# Shaping a minibinder against a phasin

The target is a phasin family protein from Ectothiorhodospiraceae, or possibly one domain of it: MMNSDTVNQFQSQIESTIAGPARAYASLVLDHFEQLTNLQLETVKGYTETGLKQTRAALDVKGPSDVQAYVESQQKVAKELGERVKNDVEKVTALNQTFAQNVQKVTQDSAQSVSKATQEGARKATQAAAKTQ

The starting design is an 86-residue minibinder: NERIRRRLLRIVFFLFFSPLFALRTLLLTNTIVTITAAEAAASGDEEKEEEAMEAAEKVNKAVVSEVEEQEEEFDPELEKLAEEAE

The two are predicted to dock like this:
């Protein structure tokens, strides 16, 4: 039977081992979310400015030559907006790869810490059992 | 002229909404998937972590495909409208 001192030490090791990695994962998620959000906000701002400009231009179309000029402008703008989304997807992919690498590192560091804490707990439990014999 | 103007505004309206939907999908899905991946990593489930990251890639590719499909659909509509206006 483990005494109160041994139980408290084991609980403290588990809390430190669990709380540290949980905080690290949470920090990585928050940083990743911030990067995704900033990227999306910049794109939405640009899209909104361009979309409002094109909508106002559509309201000013009065004759056949205006329609032809507007169609050419809108086709160009639509391609530019599509390219912006494609570029953002590429950036998100790169951010996801960095996130996965960082998560893997926290996982590896956590596994090393748990293994060390488990060895210490097993050694102390063996010590305590031998003492009571 | 009113008929053409109405069709033009309808096309512009759909062209404006389609990219906004793609951007919403991109943000929401990648946020959910990265939270899922972090949860899987915290639980030691490497397979679930990899599956979550693969799901994010599939969604990201689907967003690109959706944008390309919208471009292919609306370019001919705009050209037809310009021809009808002459």
């Amino acid at each position: 039977m483990m005494n109160s001192d041994t139980v408290n030490q084991f609980q403290s090791q588990i809390e430190s081992t669990i709380a540290g990695p949980a905080r690290a994962y949470a920090s990585l998620v928050l940083d990743h979310f911030e990067q995704l959000t900033n990227l999306q906000l910049e794109t939405v701002k640009g899209y909104t400015e361009t979309g409002l400009k094109q909508t106002r231009a559509a309201l000013d179309v009065k004759g056949p030559s205006d329609v032809q000029a507007y169609v050419e402008s809108q086709q160009k703008v639509a391609k530019e907006l599509g390219e912006r989304v494609k570029n953002d997807v590429e950036k998100v992919t790169a951010l996801n790869q960095t996130f996965a690498q960082n998560v893997q590192k926290v996982t590896q560091d956590s596994a090393q810490s748990v293994s060390k804490a488990t060895q210490e707990g097993a050694r102390k439990a063996t010590q305590a059992a031998a003492k009571t014999q | 002229n009113e008929r053409i103007r109405r069709r033009l505004l309808r096309i512009v309206f759909f062209l404006f909404f389609s990219p906004l939907f793609a951007l919403r999908t991109l943000l929401l899905t990648n946020t959910i998937v990265t939270i899922t991946a972090a949860e899987a990593a915290a639980s030691g489930d490497e397979e679930k972590e990899e599956e979550a990251m693969e799901a994010a890639e599939k969604v990201n590719k689907a967003v690109v495909s959706e944008v390309e499909e919208q471009e292919e659909e609306f370019d001919p509509e705009l050209e037809k409208l310009a021809e009808e206006a002459e």

The site is a long, mostly helical surface of the target, mixing aromatic residues such as Phe33, Tyr47 and Tyr70 with valines, leucines and polar side chains. The binder lays two helices along it. Every structure and binding outcome here comes from computation, not from experiment.

## Trial 1: Binder position 27

Phenylalanine in place of Leu27 is predicted to leave the binder about as potent as the starting design. In the first helix, leucine rests against the target's Leu36 and Gln40, and the larger ring also reaches Leu39 and Val92. Elsewhere, a backbone hydrogen bond between binder Asp75 and target Gln75 disappears, which may offset the added contact. The starting design stays.

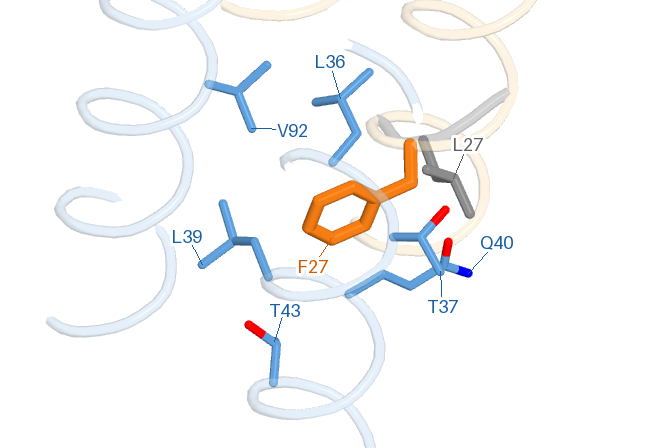
Phenylalanine in place of Leu27 near target Leu36, Leu39, Gln40 and Val92, with the old side chain gray, the new one orange and target residues blue. Only one of the repeated predictions is pictured each time, with dashes for its possible hydrogen bonds; the text goes by what most predictions agree on, which may be fewer bonds.

## Trial 2: Binder position 86

With aspartate in place of Glu86, the binder is expected to grip about as tightly as before. This last residue of the chain only grazes the target's Pro64 and Gln68, and the shorter aspartate makes no lasting contact, so there seems little to lose. Glu86 is retained.

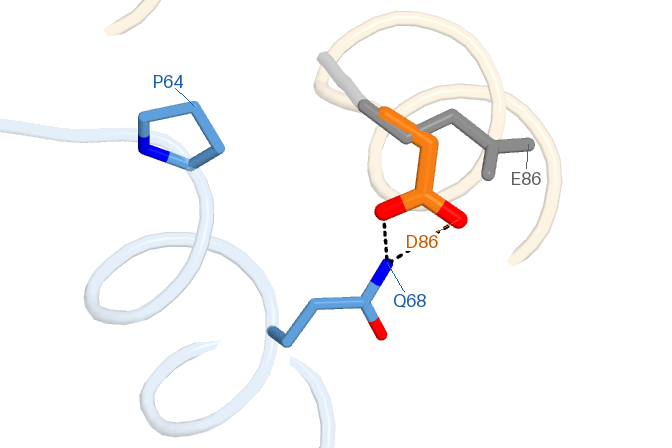
Aspartate in place of Glu86, with target Pro64 and Gln68.

## Trial 3: Binder positions 8 and 57

Tyrosine in place of Leu8, with leucine in place of Glu57, has an unfavorable predicted effect on binding. Leu8 nestles against the target's Val61 and Tyr70, whereas tyrosine trades Tyr70 for Val67. Binder Phe16 also shifts from target Tyr47 toward Gln54, Val77 and Leu81. Position 57 only brushes target Thr93 either way, so the bulky ring unsettling the first helix is the likelier cause. Neither substitution is kept.

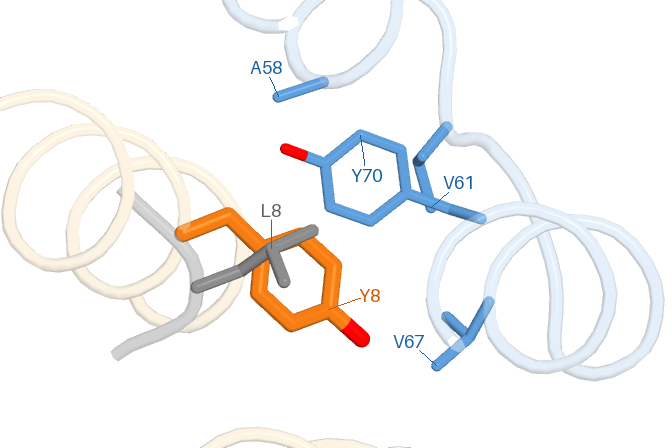
Tyrosine in place of Leu8, with target Val61, Val67 and Tyr70.

## Trial 4: Binder positions 12 and 49

For threonine in place of Val12 and phenylalanine in place of Glu49, the computed binding outcome is a gain. Val12 sits against the target's Thr55 and Tyr70. Threonine, similar in shape but bearing a hydroxyl, meets Gln54 and hydrogen-bonds to Tyr70.

In the second helix, Glu49 hardly reaches target Val103, while phenylalanine covers both Ala100 and Val103, a nonpolar patch better suited to a ring than a charge. Binder Arg5 also gains a hydrogen bond to the backbone of target Val61. Either substitution could be responsible, and both enter the best design so far.

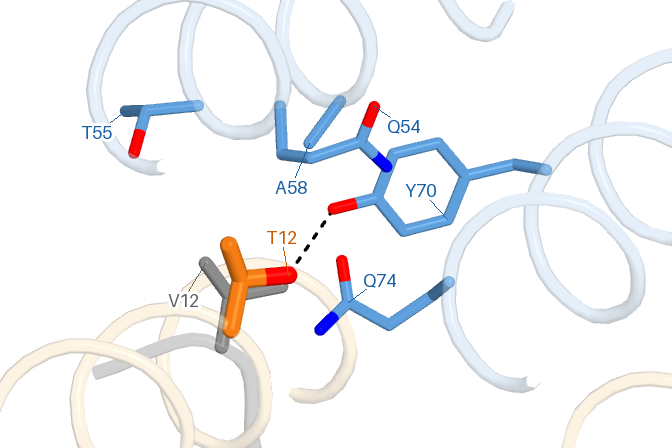
Threonine in place of Val12, with target Gln54, Thr55 and Tyr70.

## Trial 5: Binder positions 19 and 31

Valine in place of Pro19, together with arginine in place of Thr31, is predicted to make the binder more potent than the best design so far. Valine keeps proline's contact with target Tyr47, adds Leu81, and restores a backbone amide that may steady the first helix. Arginine still leans on target Phe33 as threonine does, but is long enough to hydrogen-bond to Thr37 and Gln40. Binder Thr34 and Ile35 settle against Phe33 too. The credit cannot be divided, and both are carried forward.

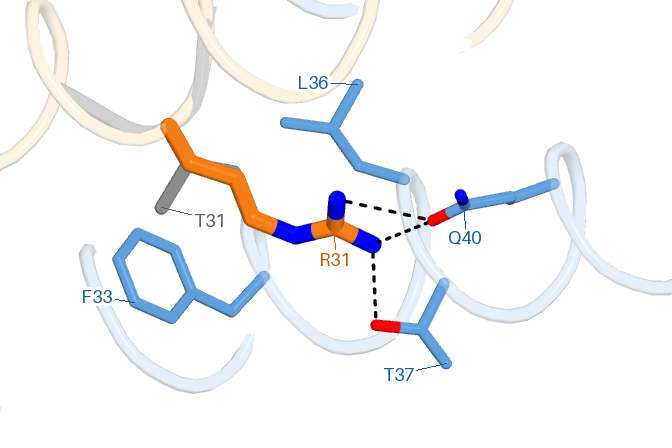
Arginine in place of Thr31, with target Phe33, Thr37 and Gln40.

## Trial 6: Binder positions 20 and 74

Once lysine is in place of Leu20 and methionine in place of Phe74, the modelled grip is about the same. Position 20 only skims the target with either residue, and methionine covers target Gln74 and Ala78 just as phenylalanine does. The salt bridge from binder Glu68 to target Lys86 goes missing without evident cost. The pair is set aside.

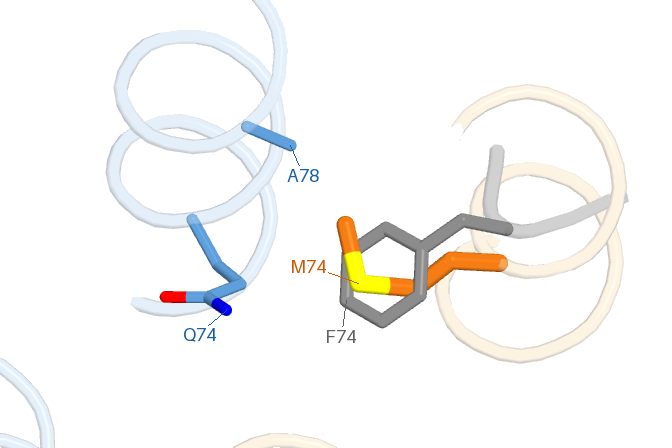
Methionine in place of Phe74, with target Gln74 and Ala78.

## Trial 7: Binder positions 26 and 86

The predicted effect of glutamine in place of Leu26 and alanine in place of Glu86 is unfavorable. Leu26 fits against the target's Val89 and Val92, which glutamine scarcely touches, and binder Asn30 loses Val92 as well. Position 86 has almost no contact to give up, so a polar amide facing two valines is the probable problem. Both substitutions are dropped.

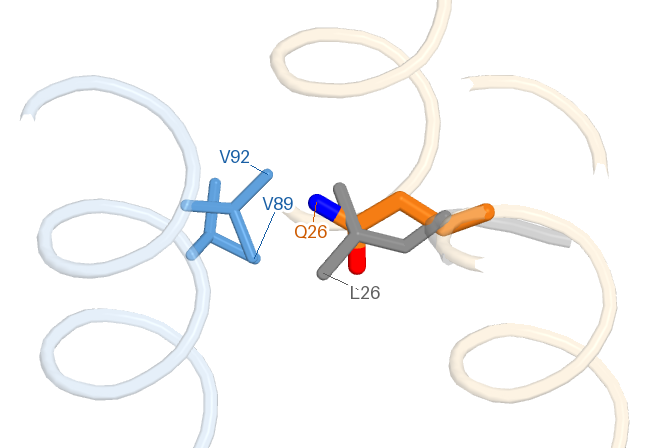
Glutamine in place of Leu26, with target Val89 and Val92.

## Trial 8: Binder position 27

For phenylalanine in place of Leu27, now tried on the updated design, the predicted outcome is a gain. The ring again adds target Leu39 and Val92 to Leu36 and Gln40, filling more of a largely hydrophobic patch, though binder Leu23 leaves target Thr43. The ring's contacts match those in trial 1, so they alone don't explain the difference. Perhaps Arg31, now one turn away on the binder and bonded to target Gln40, helps seat it. Phe27 is kept.

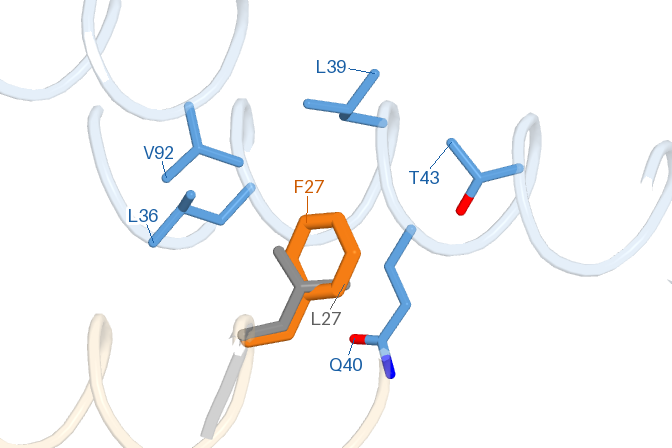
Phenylalanine in place of Leu27, with target Leu36, Leu39, Gln40 and Val92.

## Trial 9: Binder positions 46 and 81

Glutamine in place of Glu46 and isoleucine in place of Leu81 should, by prediction, leave potency about where it is. Both are conservative changes in the second helix. Position 46 has no stable contact before or after, and position 81 merely brushes target Val67. Neither is adopted.

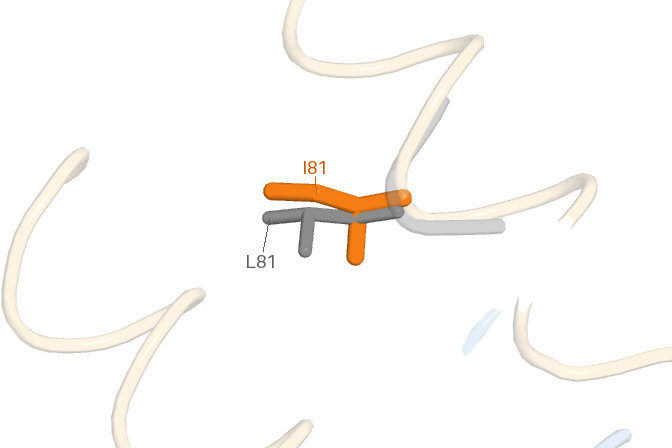
Isoleucine in place of Leu81, with no target residue close enough to be drawn.

## Trial 10: Binder positions 41 and 67

With threonine in place of Ala41 and isoleucine in place of Val67, the binder is expected to grip more loosely than the best design so far. Threonine keeps alanine's contact with target Tyr25, and isoleucine adds Gly82 to valine's contact with Val85. However, binder Ala42 loses Tyr25, and binder Thr34 loses Val29 and Phe99. Although other contacts form, extra bulk at either position may be nudging the helices out of place. The pair is discarded.

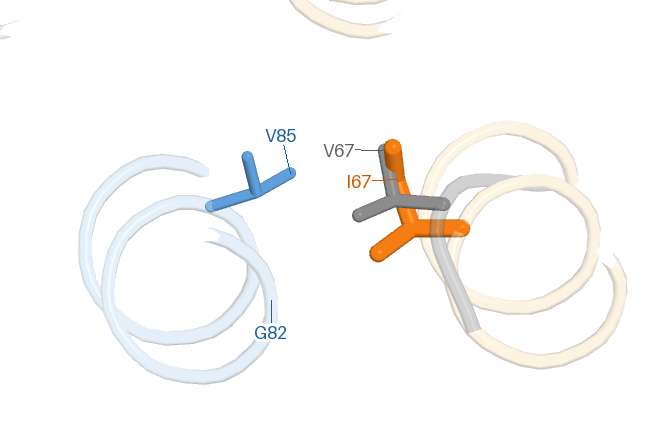
Isoleucine in place of Val67, with target Gly82 and Val85.

## Trial 11: Binder positions 1 and 82

Serine in place of Asn1, with leucine in place of Ala82, has essentially no computed effect on binding. The binder's first residue gives up only a glancing contact with target Lys62. Leucine meets target Val67 and Gln68 where alanine meets Val71, apparently an even trade. The best design so far stands.

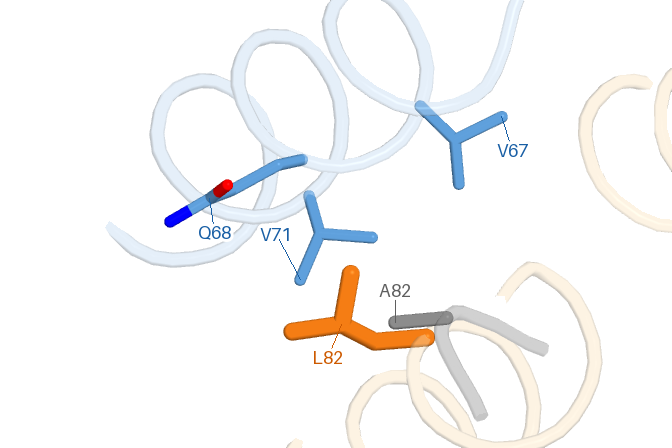
Leucine in place of Ala82, with target Val67, Gln68 and Val71.

## Trial 12: Binder positions 24 and 34

For asparagine in place of Arg24 and glycine in place of Thr34, the predicted outcome is a wash. Position 24 goes from no regular contact to grazing target Gln40. Thr34 lies among target Val29, His32, Phe33 and Phe99, and glycine gives up most of that packing. New contacts from binder Phe49 to target Gln104 and binder Met53 to target Ala100 might compensate, but the contacts don't clearly explain this tolerance. Neither substitution is kept.

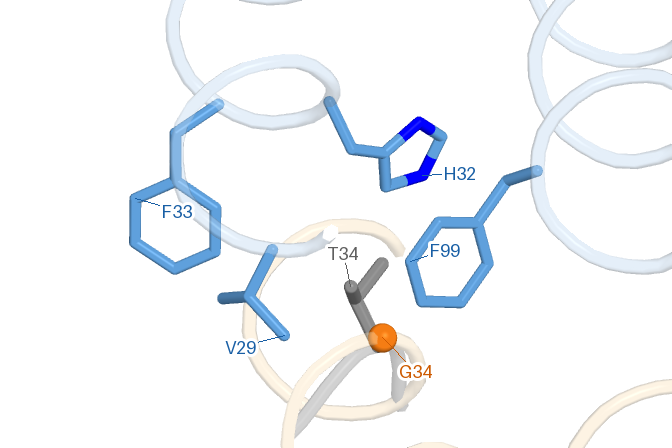
Glycine in place of Thr34, with target Val29, His32, Phe33 and Phe99.

## Trial 13: Binder positions 71 and 75

Lysine in place of Glu71 and asparagine in place of Asp75 are predicted to leave the binder about equally potent. Both acids touch the target only lightly. Lysine comes to rest on target Ala78, while asparagine skims Gln75 and Ala78. Even with target Lys79 nearby, charge here seems to matter little. The acids stay.

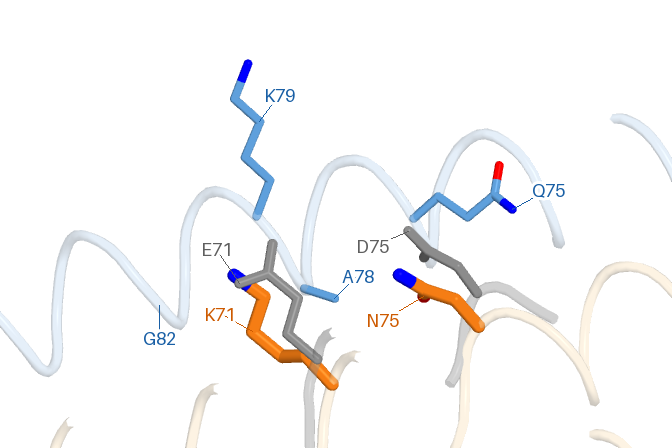
Lysine in place of Glu71 and asparagine in place of Asp75, with target Gln75, Ala78 and Lys79.

## Trial 14: Binder positions 67 and 82

Once alanine is in place of Val67 and tyrosine in place of Ala82, the expected grip is about as tight as before. The smaller residue at 67 still reaches target Val85. Tyrosine keeps target Val71, adds Gln68 and hydrogen-bonds to Glu72, while binder Leu78 loses target Gln75. A new hydrogen bond near the binder's end may simply be too exposed to count for much. The pair is not adopted.

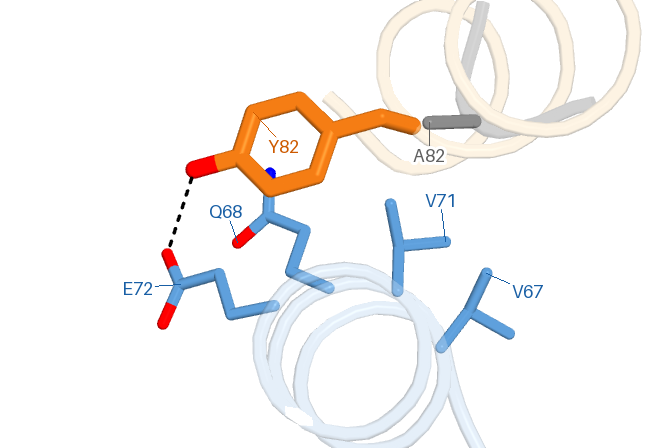
Tyrosine in place of Ala82, with target Gln68, Val71 and Glu72.

## Trial 15: Binder position 75

The modelled effect of leucine in place of Asp75 is neutral. Leucine sits more firmly against target Gln75, and binder Phe74 picks up target Gln74 and Ala78. A greasy side chain probably earns little against a polar glutamine. Asp75 remains.

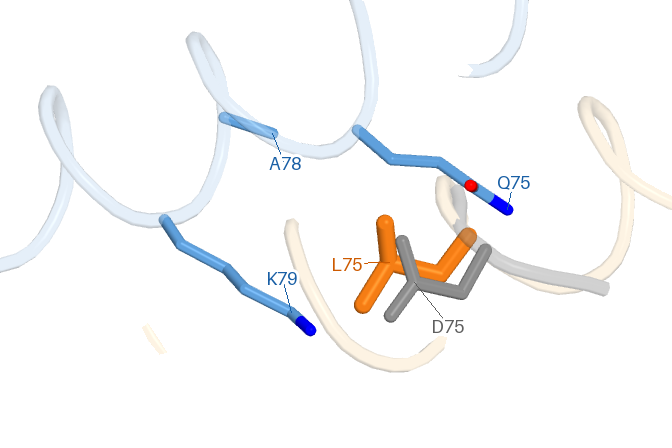
Leucine in place of Asp75, with target Gln75, Ala78 and Lys79.

## Trial 16: Binder positions 31 and 78

For isoleucine in place of Arg31 and tryptophan in place of Leu78, the predicted outcome is a loss. Isoleucine still touches target Phe33 but cannot hydrogen-bond to Thr37 or Gln40, and binder Thr34 and Ile35 slip off Phe33. Tryptophan adds target Tyr70 and Val71 to leucine's Gln74 and Gln75. The missing hydrogen bonds are a plausible cause, though crowding by the large ring could contribute. Both are dropped.

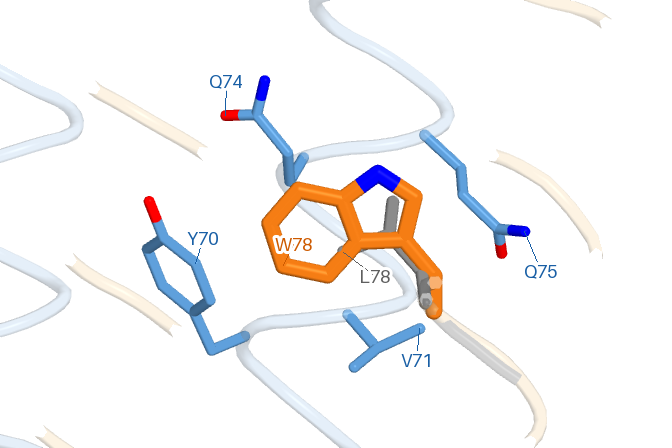
Tryptophan in place of Leu78, with target Tyr70, Val71, Gln74 and Gln75.

## Trial 17: Binder positions 27 and 31

Isoleucine in place of Phe27, with glutamine in place of Arg31, is predicted to make the binder less potent. Isoleucine holds target Leu36 and Gln40 but falls short of Leu39 and Val92. Glutamine keeps target Phe33 and the hydrogen bond to Thr37 and adds Leu36, but loses the bond to Gln40. Shorter reach at either position could explain the result. Phe27 and Arg31 stay.

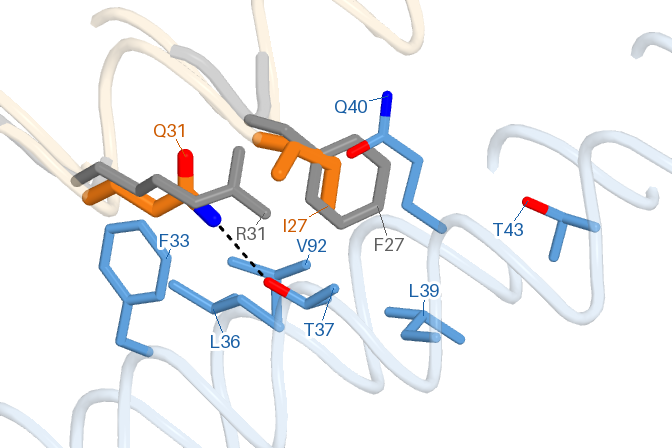
Isoleucine in place of Phe27 and glutamine in place of Arg31, with target Thr37, Leu39, Gln40 and Val92.

## Trial 18: Binder positions 27 and 71

With leucine in place of Phe27 and aspartate in place of Glu71, the computed grip is looser than that of the best design so far. Leucine gives up target Leu39 and Val92, while position 71 remains marginal. A new hydrogen bond from binder Glu86 to target Gln68 does not make up the difference. Since this reverses trial 8, losing the ring is the likely cause. Neither substitution is kept.

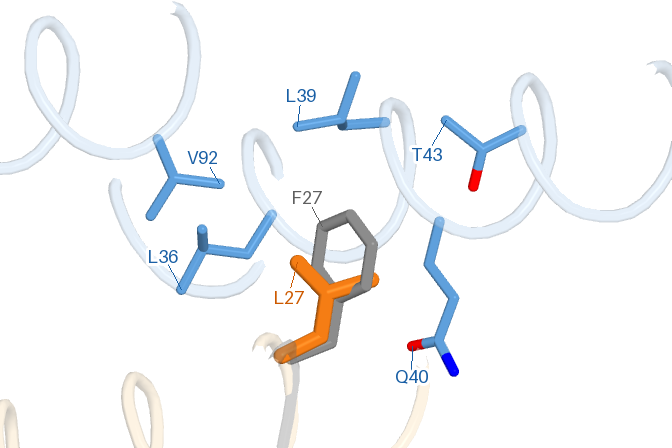
Leucine in place of Phe27, with target Leu36, Leu39, Gln40 and Val92.

## Trial 19: Binder position 78

The predicted effect of glutamine in place of Leu78 is neutral. Glutamine keeps target Gln74 and exchanges Gln75 for Val71, and binder Thr12 gains a hydrogen bond to target Gln74. This partly polar surface seems to accept an amide as readily as a leucine. Leu78 is retained.

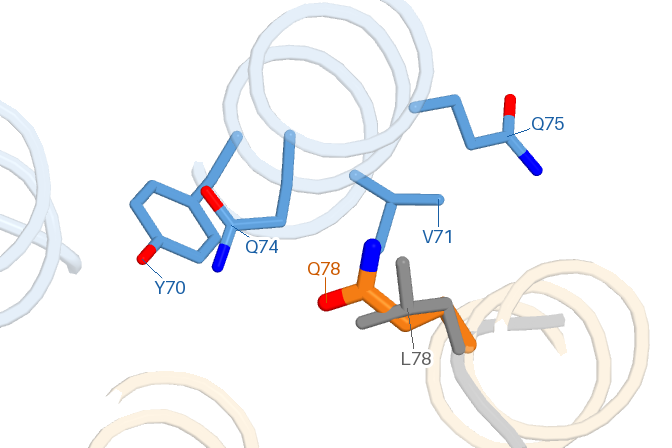
Glutamine in place of Leu78, with target Val71, Gln74 and Gln75.

## The resulting design

The best design overall is the one from trial 8: NERIRRRLLRITFFLFFSVLFALRTLFLTNRIVTITAAEAAASGDEEKFEEAMEAAEKVNKAVVSEVEEQEEEFDPELEKLAEEAE

It carries Thr12, Val19, Phe27, Arg31 and Phe49. Its predicted binding is far better than the starting design's, and the interface is modelled with confidence.

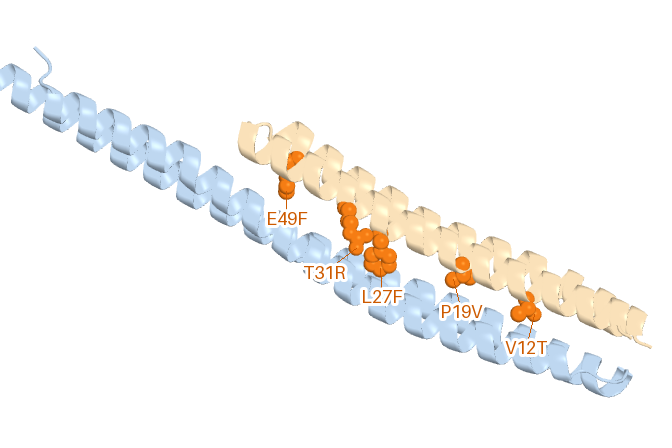
The whole final complex, with the target pale blue, the binder pale orange and side chains that differ from the start as orange spheres.

## What this target wants from a binder

The predictions favor a hydrophobic center on the binder's first helix: leucine at 26 against target Val89 and Val92, and phenylalanine at 27 spanning target Leu36, Leu39, Gln40 and Val92. That ring is the only substitution to help on its own, and only once the other four are present. Beside it, they favor arginine at 31, long enough to lie on target Phe33 and hydrogen-bond to Thr37 and Gln40.

Further out, with evidence only from paired substitutions, they favor a small hydroxyl-bearing residue at 12 for target Tyr70, valine at 19 by target Tyr47, and an aromatic ring at 49 over target Ala100 and Val103.

The changes to avoid, also inferred from pairs, are a polar residue at 26, shorter side chains at 27 or 31, and extra bulk at 8 or at 41 and 67 together. At the binder's termini and positions 75 and 82, the changes tried bring no predicted advantage, even when they add contacts.